A tyrosine on a loop near the N-terminus was the landmark of this site on the acyl-homoserine-lactone synthase from Erwiniaceae. Beside it ran a strand bearing both charged and hydrophobic side chains, with an aromatic helix and a proline-containing loop completing the surface. The structures were computed, and every change in binding below is a prediction model's judgement of the interface, not a measurement.

Target sequence: MLRFFDIGFNYLNEKDSKEIFTLRKRVFKDRLDWMVECRNGMESDEYDCCRTIYLLGGVGDNYVCGVRFIETKHPNMITGAFKEYFDKFDIPKGNFIEASRLFIEKGRSQRLRFQGYPVSTLLFLSMINYARFYQYEGIYAIVSHSMYIIFKRSGWLISIIEKSVSEKKQDIYLIFMPVDENSQRTLISLARQKAPFLGCSLNTWPLSLSVREHGSDQL

Starting minibinder: MRRRRLRISAREIEELEERMIALRLRMRELERDGDDSGINRAEYRELRRRLREAQDELREEYARMRELQ

Computed backbone of the complex, before any changes:
């Protein structure tokens, strides 16, 4: 069973908390060499707090992907740590969330993709479904150029608000990710095209998808 | 009999969807409260367990509905 769900910071158990922050350290410190604080093999920052929601995708006890959400009315990376890089933009008043720390665990995601599950498409659809269920008006994020291209290729009609350069002289983008009905329908259509065996409703939150055991394992 | 079984399945789907909405909204209230007391953590864990059960039941009902069509 492949599940996509949300959980608050205060409601993570110790095992899940360690797994999430260890995976974040591997992605953002070990692979990407970002300027992040690490302790005991885990990565977290001041935006991992009681206001933080984690959207997670996984099979059983094994996380495959995730992203961090904070409502923009609370302290977040756009108004805090990255304010100097995007100082021309003020987040509009409204019910918005900021997305950060998006990760996809390479080995587990590759196994699911081999079984026909479009992991990144399903994660992006999950972000829209979450936002629509809780009646958010949209999602803001700060992303690398490569991550922006991944979102754009997904068919999600995101907008660049401002471009800047990171401390490591890499292009970074402040983007807006719409969660309107058309954006949702586009990602549902792509998910069904890539995985036509998905017979369930894909516009709900949370998402629960059966794992194709007999088709992949019997060959 | 097929029409009757389809009507039963559709009613079960509606009831499960309503239950899932109520469970998720209650979990959201606990998250927004910011109080992580032992009682709140236990309630949240139980709500999450019930939500997973409702999801599994809903998936099974959709599968039954497809077989009847």
């Amino acid at each position: 069973m492949l599940r996509f769900f949300d959980i608050g910071f205060n409601y993570l158990n110790e095992k899940d908390s360690k797994e999430i922050f260890t995976l974040r350290k591997r992605v953002f410190k070990d692979r990407l060499d970002w300027m992040v604080e690490c302790r005991n093999g885990m990565e977290s920052d001041e935006y991992d707090c009681c206001r933080t929601i984690y959207l997670l995708g996984g099979v059983g006890d094994n996380y495959v992907c995730g992203v961090r959400f904070i409502e923009t009315k609370h302290p977040n990376m756009i108004t805090g740590a990255f304010k100097e890089y995007f100082d021309k933009f003020d987040i509009p008043k409204g019910n918005f969330i900021e997305a950060s720390r998006l990760f996809i665990e390479k080995g587990r995601s590759q196994r699911l993709r081999f079984q026909g599950y479009p992991v990144s498409t399903l994660l992006f659809l999950s972000m829209i479904n979450y936002a629509r269920f809780y009646q958010y008006e949209g999602i803001y994020a700060i992303v690398s150029h490569s991550m922006y291209i991944i979102f754009k290729r997904s068919g999600w009609l995101i907008s660049i608000i401002e471009k800047s350069v990171s401390e490591k002289k890499q292009d970074i983008y402040l983007i807006f990710m719409p969660v309107d009905e058309n954006s949702q329908r586009t990602l549902i259509s792509l998910a069904r095209q890539k995985a036509p065996f998905l017979g369930c409703s894909l516009n709900t939150w949370p998402l629960s998808l059966s794992v194709r055991e007999h088709g992949s394992d019997q060959l | 009999m097929r029409r009757r079984r389809l009507r039963i399945s559709a009613r079960e789907i509606e009831e499960l969807e309503e239950r899932m909405i109520a469970l998720r909204l209650r979990m959201r209230e606990l998250e927004r409260d910011g109080d992580d007391s032992g009682i709140n953590r236990a309630e949240y864990r139980e709500l999450r367990r019930r939500l997973r059960e409702a999801q599994d039941e809903l998936r099974e009902e959709y599968a039954r509905m497809r077989e009847l069509q």

The binder lay across the site with two helices. Its first helix faced the target's Asp6, Phe133 and Tyr134, its connecting loop passed the landmark Tyr11, and its second helix ran by the target's Arg3, Phe5 and Pro206. Each candidate was made from the template, meaning the best design so far, and compared with it.

The first candidate had phenylalanine in place of Glu31 and methionine in place of Gln55, and it scored below the template. In the first helix, Glu31 had hydrogen bonded to the backbone of the target's Gly8 and rested against Tyr11 and Ile53, although it sat near the like-charged Asp6. In the second, Gln55 had leaned on the target's Pro206 and Ser208. The model could not place the mutant reliably, and neither mutation could be blamed alone.

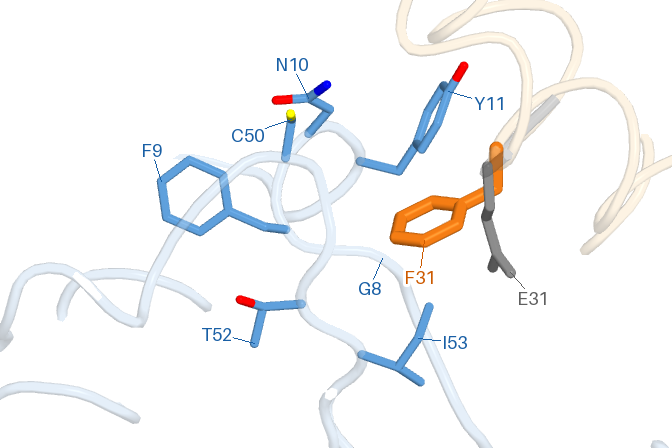
Phenylalanine in place of Glu31, laid onto the template's pose near the target's Gly8, Tyr11 and Ile53, with the old side chain gray, the new one orange and target residues blue. Each close-up shows one of several predicted models, with close polar atoms joined by dashes; the description keeps to bonds found in a majority of the models.

With asparagine in place of Arg24, predicted binding was greatly reduced. This first-helix arginine had formed a salt bridge with the target's Asp6, lain against Phe133 and Tyr134, and hydrogen bonded to Tyr134. Asparagine, short and neutral, probably could not serve both the acid and the rings, and no dependable pose emerged.

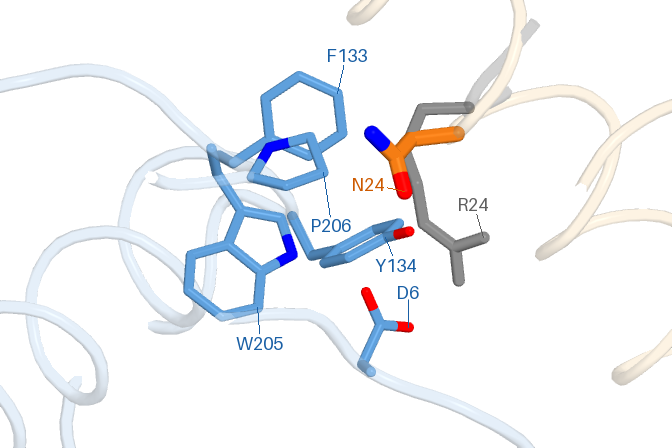
Asparagine in place of Arg24, with the target's Asp6, Phe133 and Tyr134.

Isoleucine in place of Arg48 came out far behind in the prediction. Arg48 had reached from the second helix to lie on the target's Phe5. A short, branched side chain may have lacked the reach, but the mutant's placement was uncertain, and that modest contact did not readily explain so large a loss.

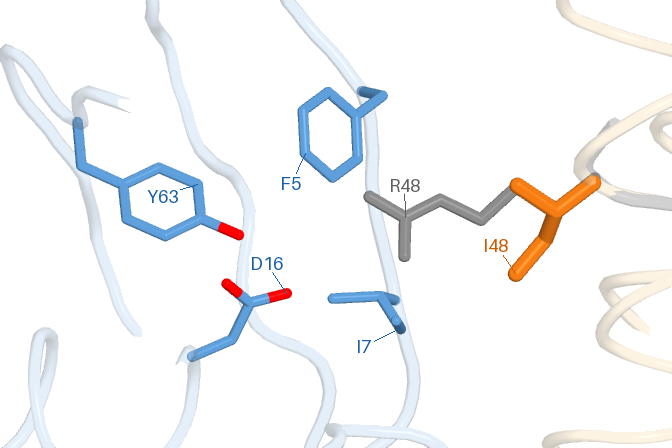
Isoleucine in place of Arg48, laid onto the template's pose beside the target's Phe5, Ile7 and Asp16.

The next candidate combined isoleucine in place of Arg24, glutamine in place of Gly34 and tyrosine in place of Arg41, and it scored far below the template. Gly34, in the loop, had only grazed the target's Asn10, while Arg41 in the second helix had rested on Tyr11. No trustworthy complex was found. Losing the charge at position 24 was a plausible cause, though the other mutations could have contributed.

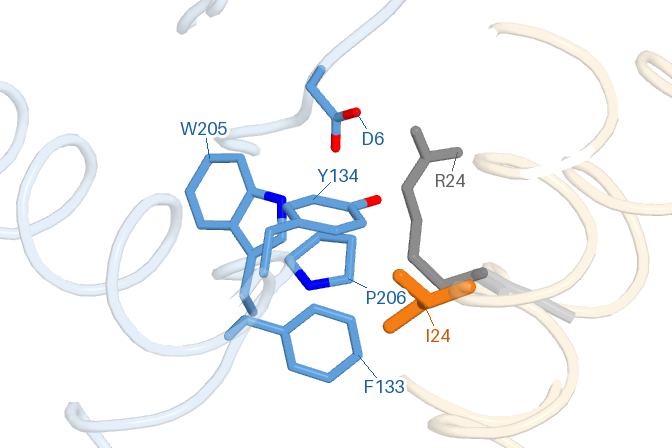
Isoleucine in place of Arg24, with the target's Asp6, Phe133 and Tyr134.

Arginine in place of Leu25, together with phenylalanine in place of Glu31, sharply reduced predicted binding. The binder's Leu25 had just brushed the target's Phe133, so this pair put a charge beside a hydrophobic ring while removing the group that bonded to Gly8. The model settled on no clear arrangement.

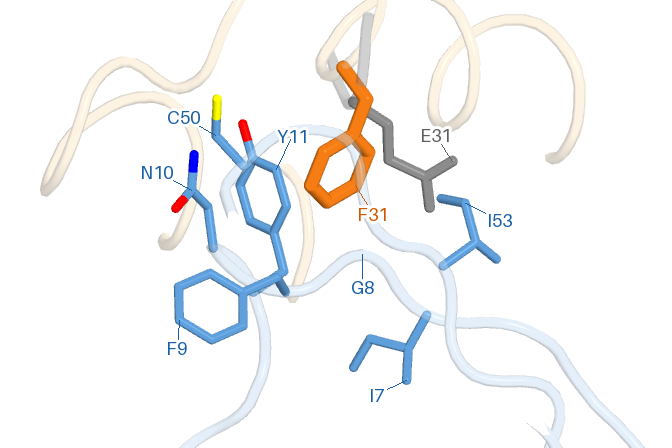
Phenylalanine in place of Glu31, laid onto the template's pose near the target's Gly8, Tyr11 and Ile53.

A candidate with tryptophan in place of Asp36, tyrosine in place of Arg52 and isoleucine in place of Arg66 fell far behind in the prediction. Asp36 in the loop had touched the target's Asn10. In the second helix, Arg52 had sat close to the target's positive Arg3, and Arg66 had hydrogen bonded to the backbone of Gly199. Any relief of charge repulsion may have been outweighed by the other changes, but the pose was too doubtful to tell.

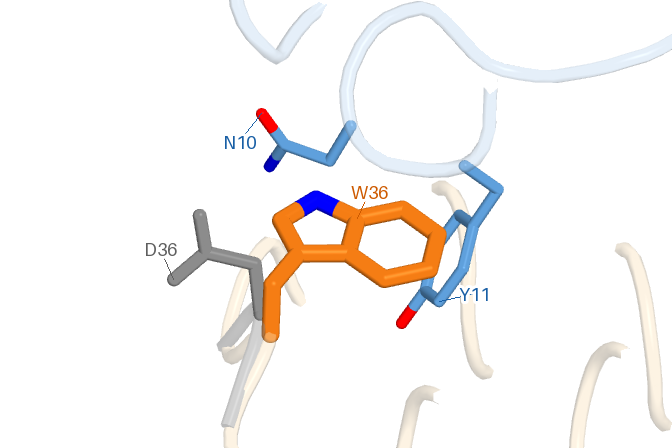
Tryptophan in place of Asp36, laid onto the template's pose by the target's Asn10 and Tyr11.

Histidine in place of Arg24 scored far below the template and could not be docked with confidence. Histidine offers a ring and hydrogen bonds, but it is shorter than arginine and mostly uncharged. Like asparagine and isoleucine, it presumably could not replace the salt bridge to the target's Asp6.

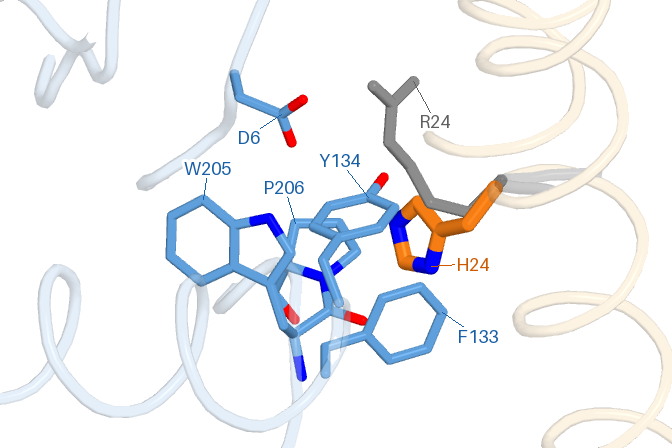
Histidine in place of Arg24, with the target's Asp6, Phe133 and Tyr134.

Predicted binding dropped steeply with leucine in place of Arg41 and aspartate in place of both Arg52 and Gln55. An acid near the target's Arg3 might look attractive, but the neighbouring Phe5 and Pro206 were nonpolar, a poor setting for short charged groups. Arg41's contact with the target's Tyr11 was also at stake. Without a credible pose, these remained guesses.

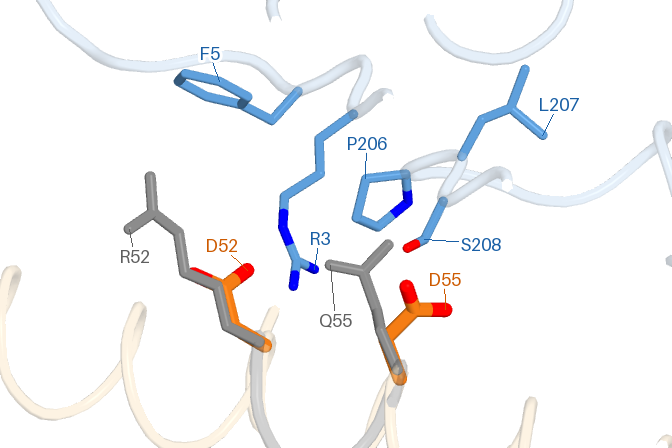
Aspartate in place of Arg52 and Gln55, laid onto the template's pose near the target's Arg3, Phe5, Pro206 and Ser208.

Lysine in place of Arg32, phenylalanine in place of Arg52 and asparagine in place of Arg59 together scored above the template, and this candidate replaced it. Lys32 in the first helix kept the salt bridge to the target's Glu71. Phe52 packed against the target's Arg3, Phe5 and Pro206, turning a meeting of like charges into nonpolar contact. Further along the second helix, position 59 traded the target's Met1 for Cys200 and a hydrogen bond to the Ser208 backbone. Phe52 offered the clearest chemical explanation, but it was never tested alone.

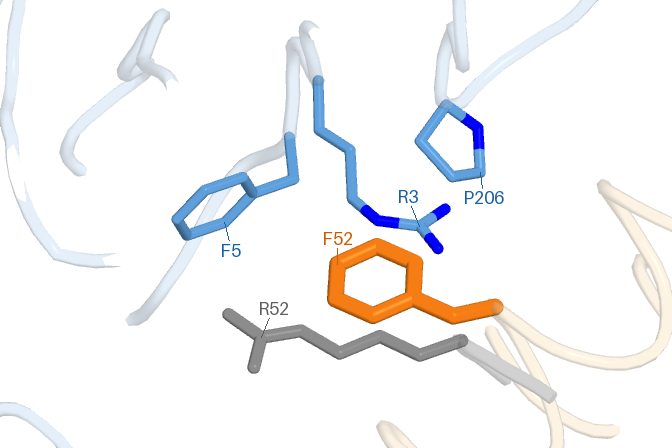
Phenylalanine in place of Arg52, with the target's Arg3, Phe5 and Pro206.

Arginine in place of Leu30 with glutamate in place of Asp35 came out far behind this template in the prediction. Both original residues had made backbone hydrogen bonds with the target's Tyr11, and Leu30 had also packed against it. Arg30 kept the bond but not the packing, Glu35 made no lasting contact, and the binder's Glu31 let go of Gly8. The end of the first helix and the loop seemed to have loosened together.

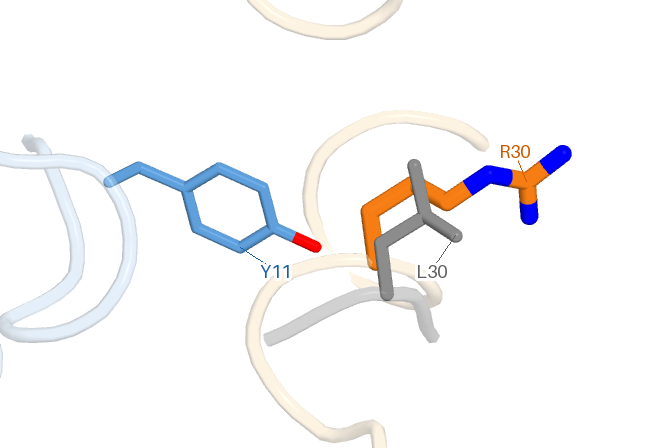
Arginine in place of Leu30, beside the target's Tyr11.

Predicted binding was improved by isoleucine in place of Leu30 and methionine in place of Gln55, and both were carried forward. Ile30 stayed against the target's Tyr11, though without the backbone bond. Met55 gave up glutamine's hydrogen bond to the target's Thr204, but packed on Arg3 and Ser208 and made a backbone bond with Ser208. A flexible, nonpolar chain may have fitted well along the arginine's stem. Elsewhere, the binder's Arg24 gained a bond to the Asp6 backbone, and its Arg48 left Phe5 for a salt bridge with Asp16.

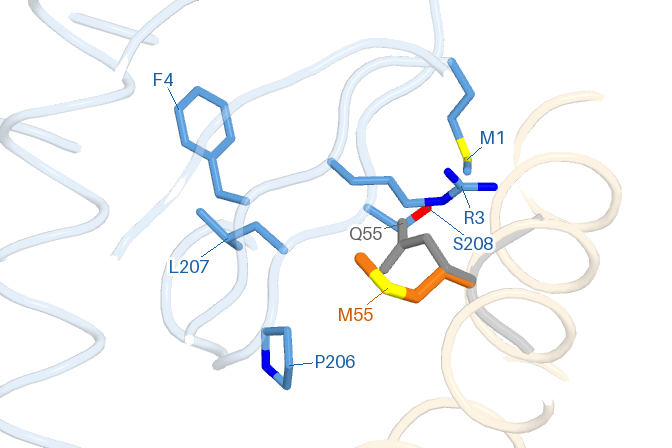
Methionine in place of Gln55, with the old binder laid onto the new pose, near the target's Arg3, Pro206 and Ser208.

Phenylalanine in place of Glu31, now on its own, scored below the template. The ring escaped the repulsion from the target's Asp6 and packed on Gly8, Arg51, Thr52 and Ile53. However, the hydrogen bond to Gly8 and the contact with Tyr11 disappeared, as did the backbone bonds involving the binder's Arg24 and Met55. The added packing apparently did not pay for those losses.

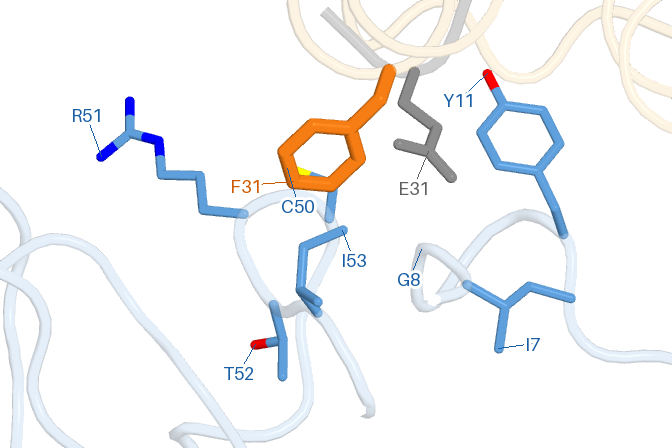
Phenylalanine in place of Glu31, with the target's Gly8, Tyr11, Arg51, Thr52 and Ile53.

Glutamine in place of Met55 and methionine in place of Tyr62 reduced predicted binding. Gln55 touched the target's Pro206 and Ser208 but lost the Arg3 contact and the backbone bond. Late in the second helix, Met62 still lay on the target's Cys200 but lacked the tyrosine's bond to the Ser201 backbone. The binder's Arg48 also lost its salt bridge to Asp16. This fitted a preference for methionine at 55 without isolating it.

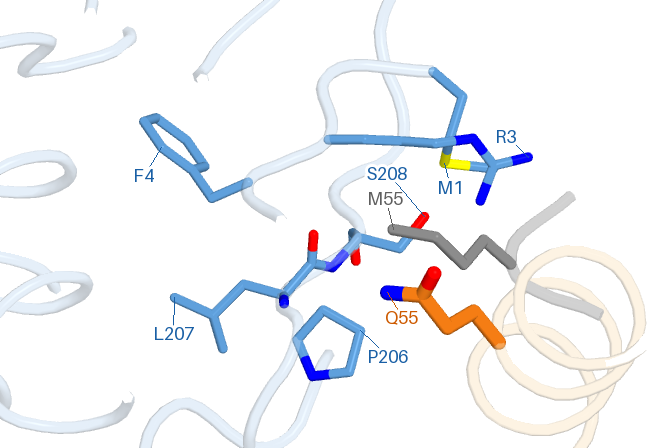
Glutamine in place of Met55, near the target's Arg3, Pro206 and Ser208.

Alanine in place of Ile21 came out ahead in the prediction and became the template. The small side chain still touched the target's Phe133, and the binder's Arg28 gained a salt bridge with Asp6. Less bulk may have let the first helix settle more favourably against the aromatic surface.

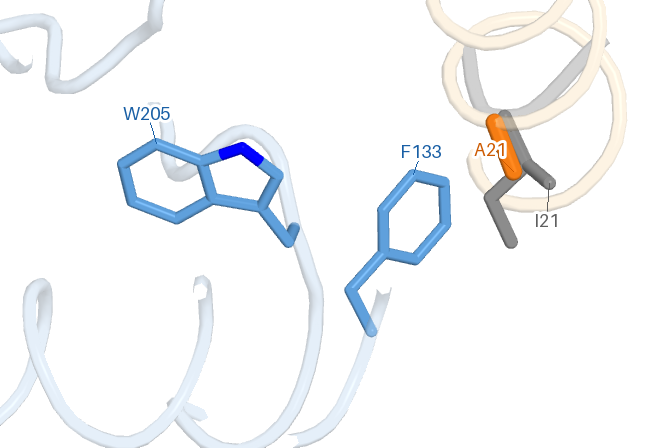
Alanine in place of Ile21, with the target's Phe133 and Trp205.

A candidate carrying glutamine in place of Glu17, phenylalanine in place of Glu31 and serine in place of Asp35 scored far below the template. In the first helix, Gln17 lost touch with the target's Thr204, and Phe31 again exchanged the Gly8 hydrogen bond for packing around Ile53. Ser35 preserved the backbone bond with Tyr11. The binder's Met20 and Ala21 came away from Pro206 and Phe133 respectively, suggesting that the helix had shifted.

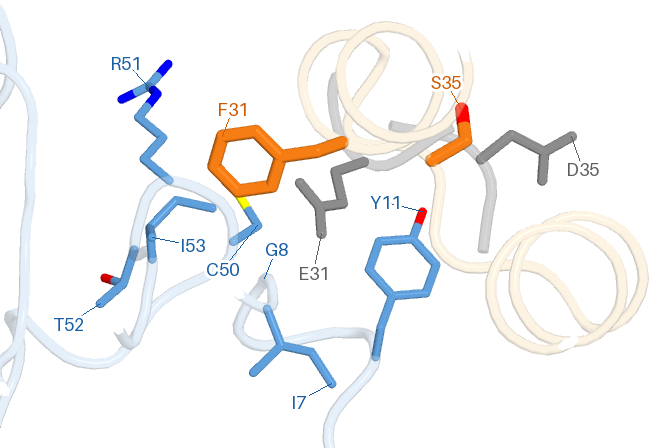
Phenylalanine in place of Glu31 and serine in place of Asp35, with the target's Gly8, Tyr11 and Ile53.

The best design overall carried Ala21, Ile30, Lys32, Phe52, Met55 and Asn59. It had a confidently modelled interface and came out far ahead of the starting binder in the prediction.

Final sequence: MRRRRLRISAREIEELEERMAALRLRMREIEKDGDDSGINRAEYRELRRRLFEAMDELNEEYARMRELQ

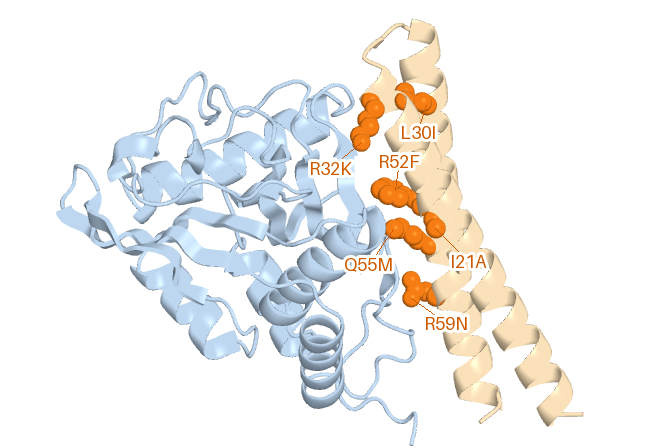
The whole final complex, with the target pale blue, the binder pale orange and the side chains that differ from the start shown as orange spheres.

On this target, the predictions favoured long positive side chains where the binder met acids next to aromatic rings: Arg24 and Arg28 by the target's Asp6 and Tyr134, and Arg48 by its Asp16. Shorter, uncharged replacements at 24 and 48 were strongly disfavoured. Binder position 21 did better with a small residue against Phe133. Around the target's Tyr11 and Gly8, the preferred arrangement was a hydrophobic residue at 30, a hydrogen-bonding glutamate at 31 rather than a phenylalanine, and an intact backbone bond from the loop at 35. On weaker evidence from combined mutations, the target's Arg3, Phe5 and Pro206 patch favoured nonpolar partners such as Phe52 and Met55, with charged residues at those positions best avoided.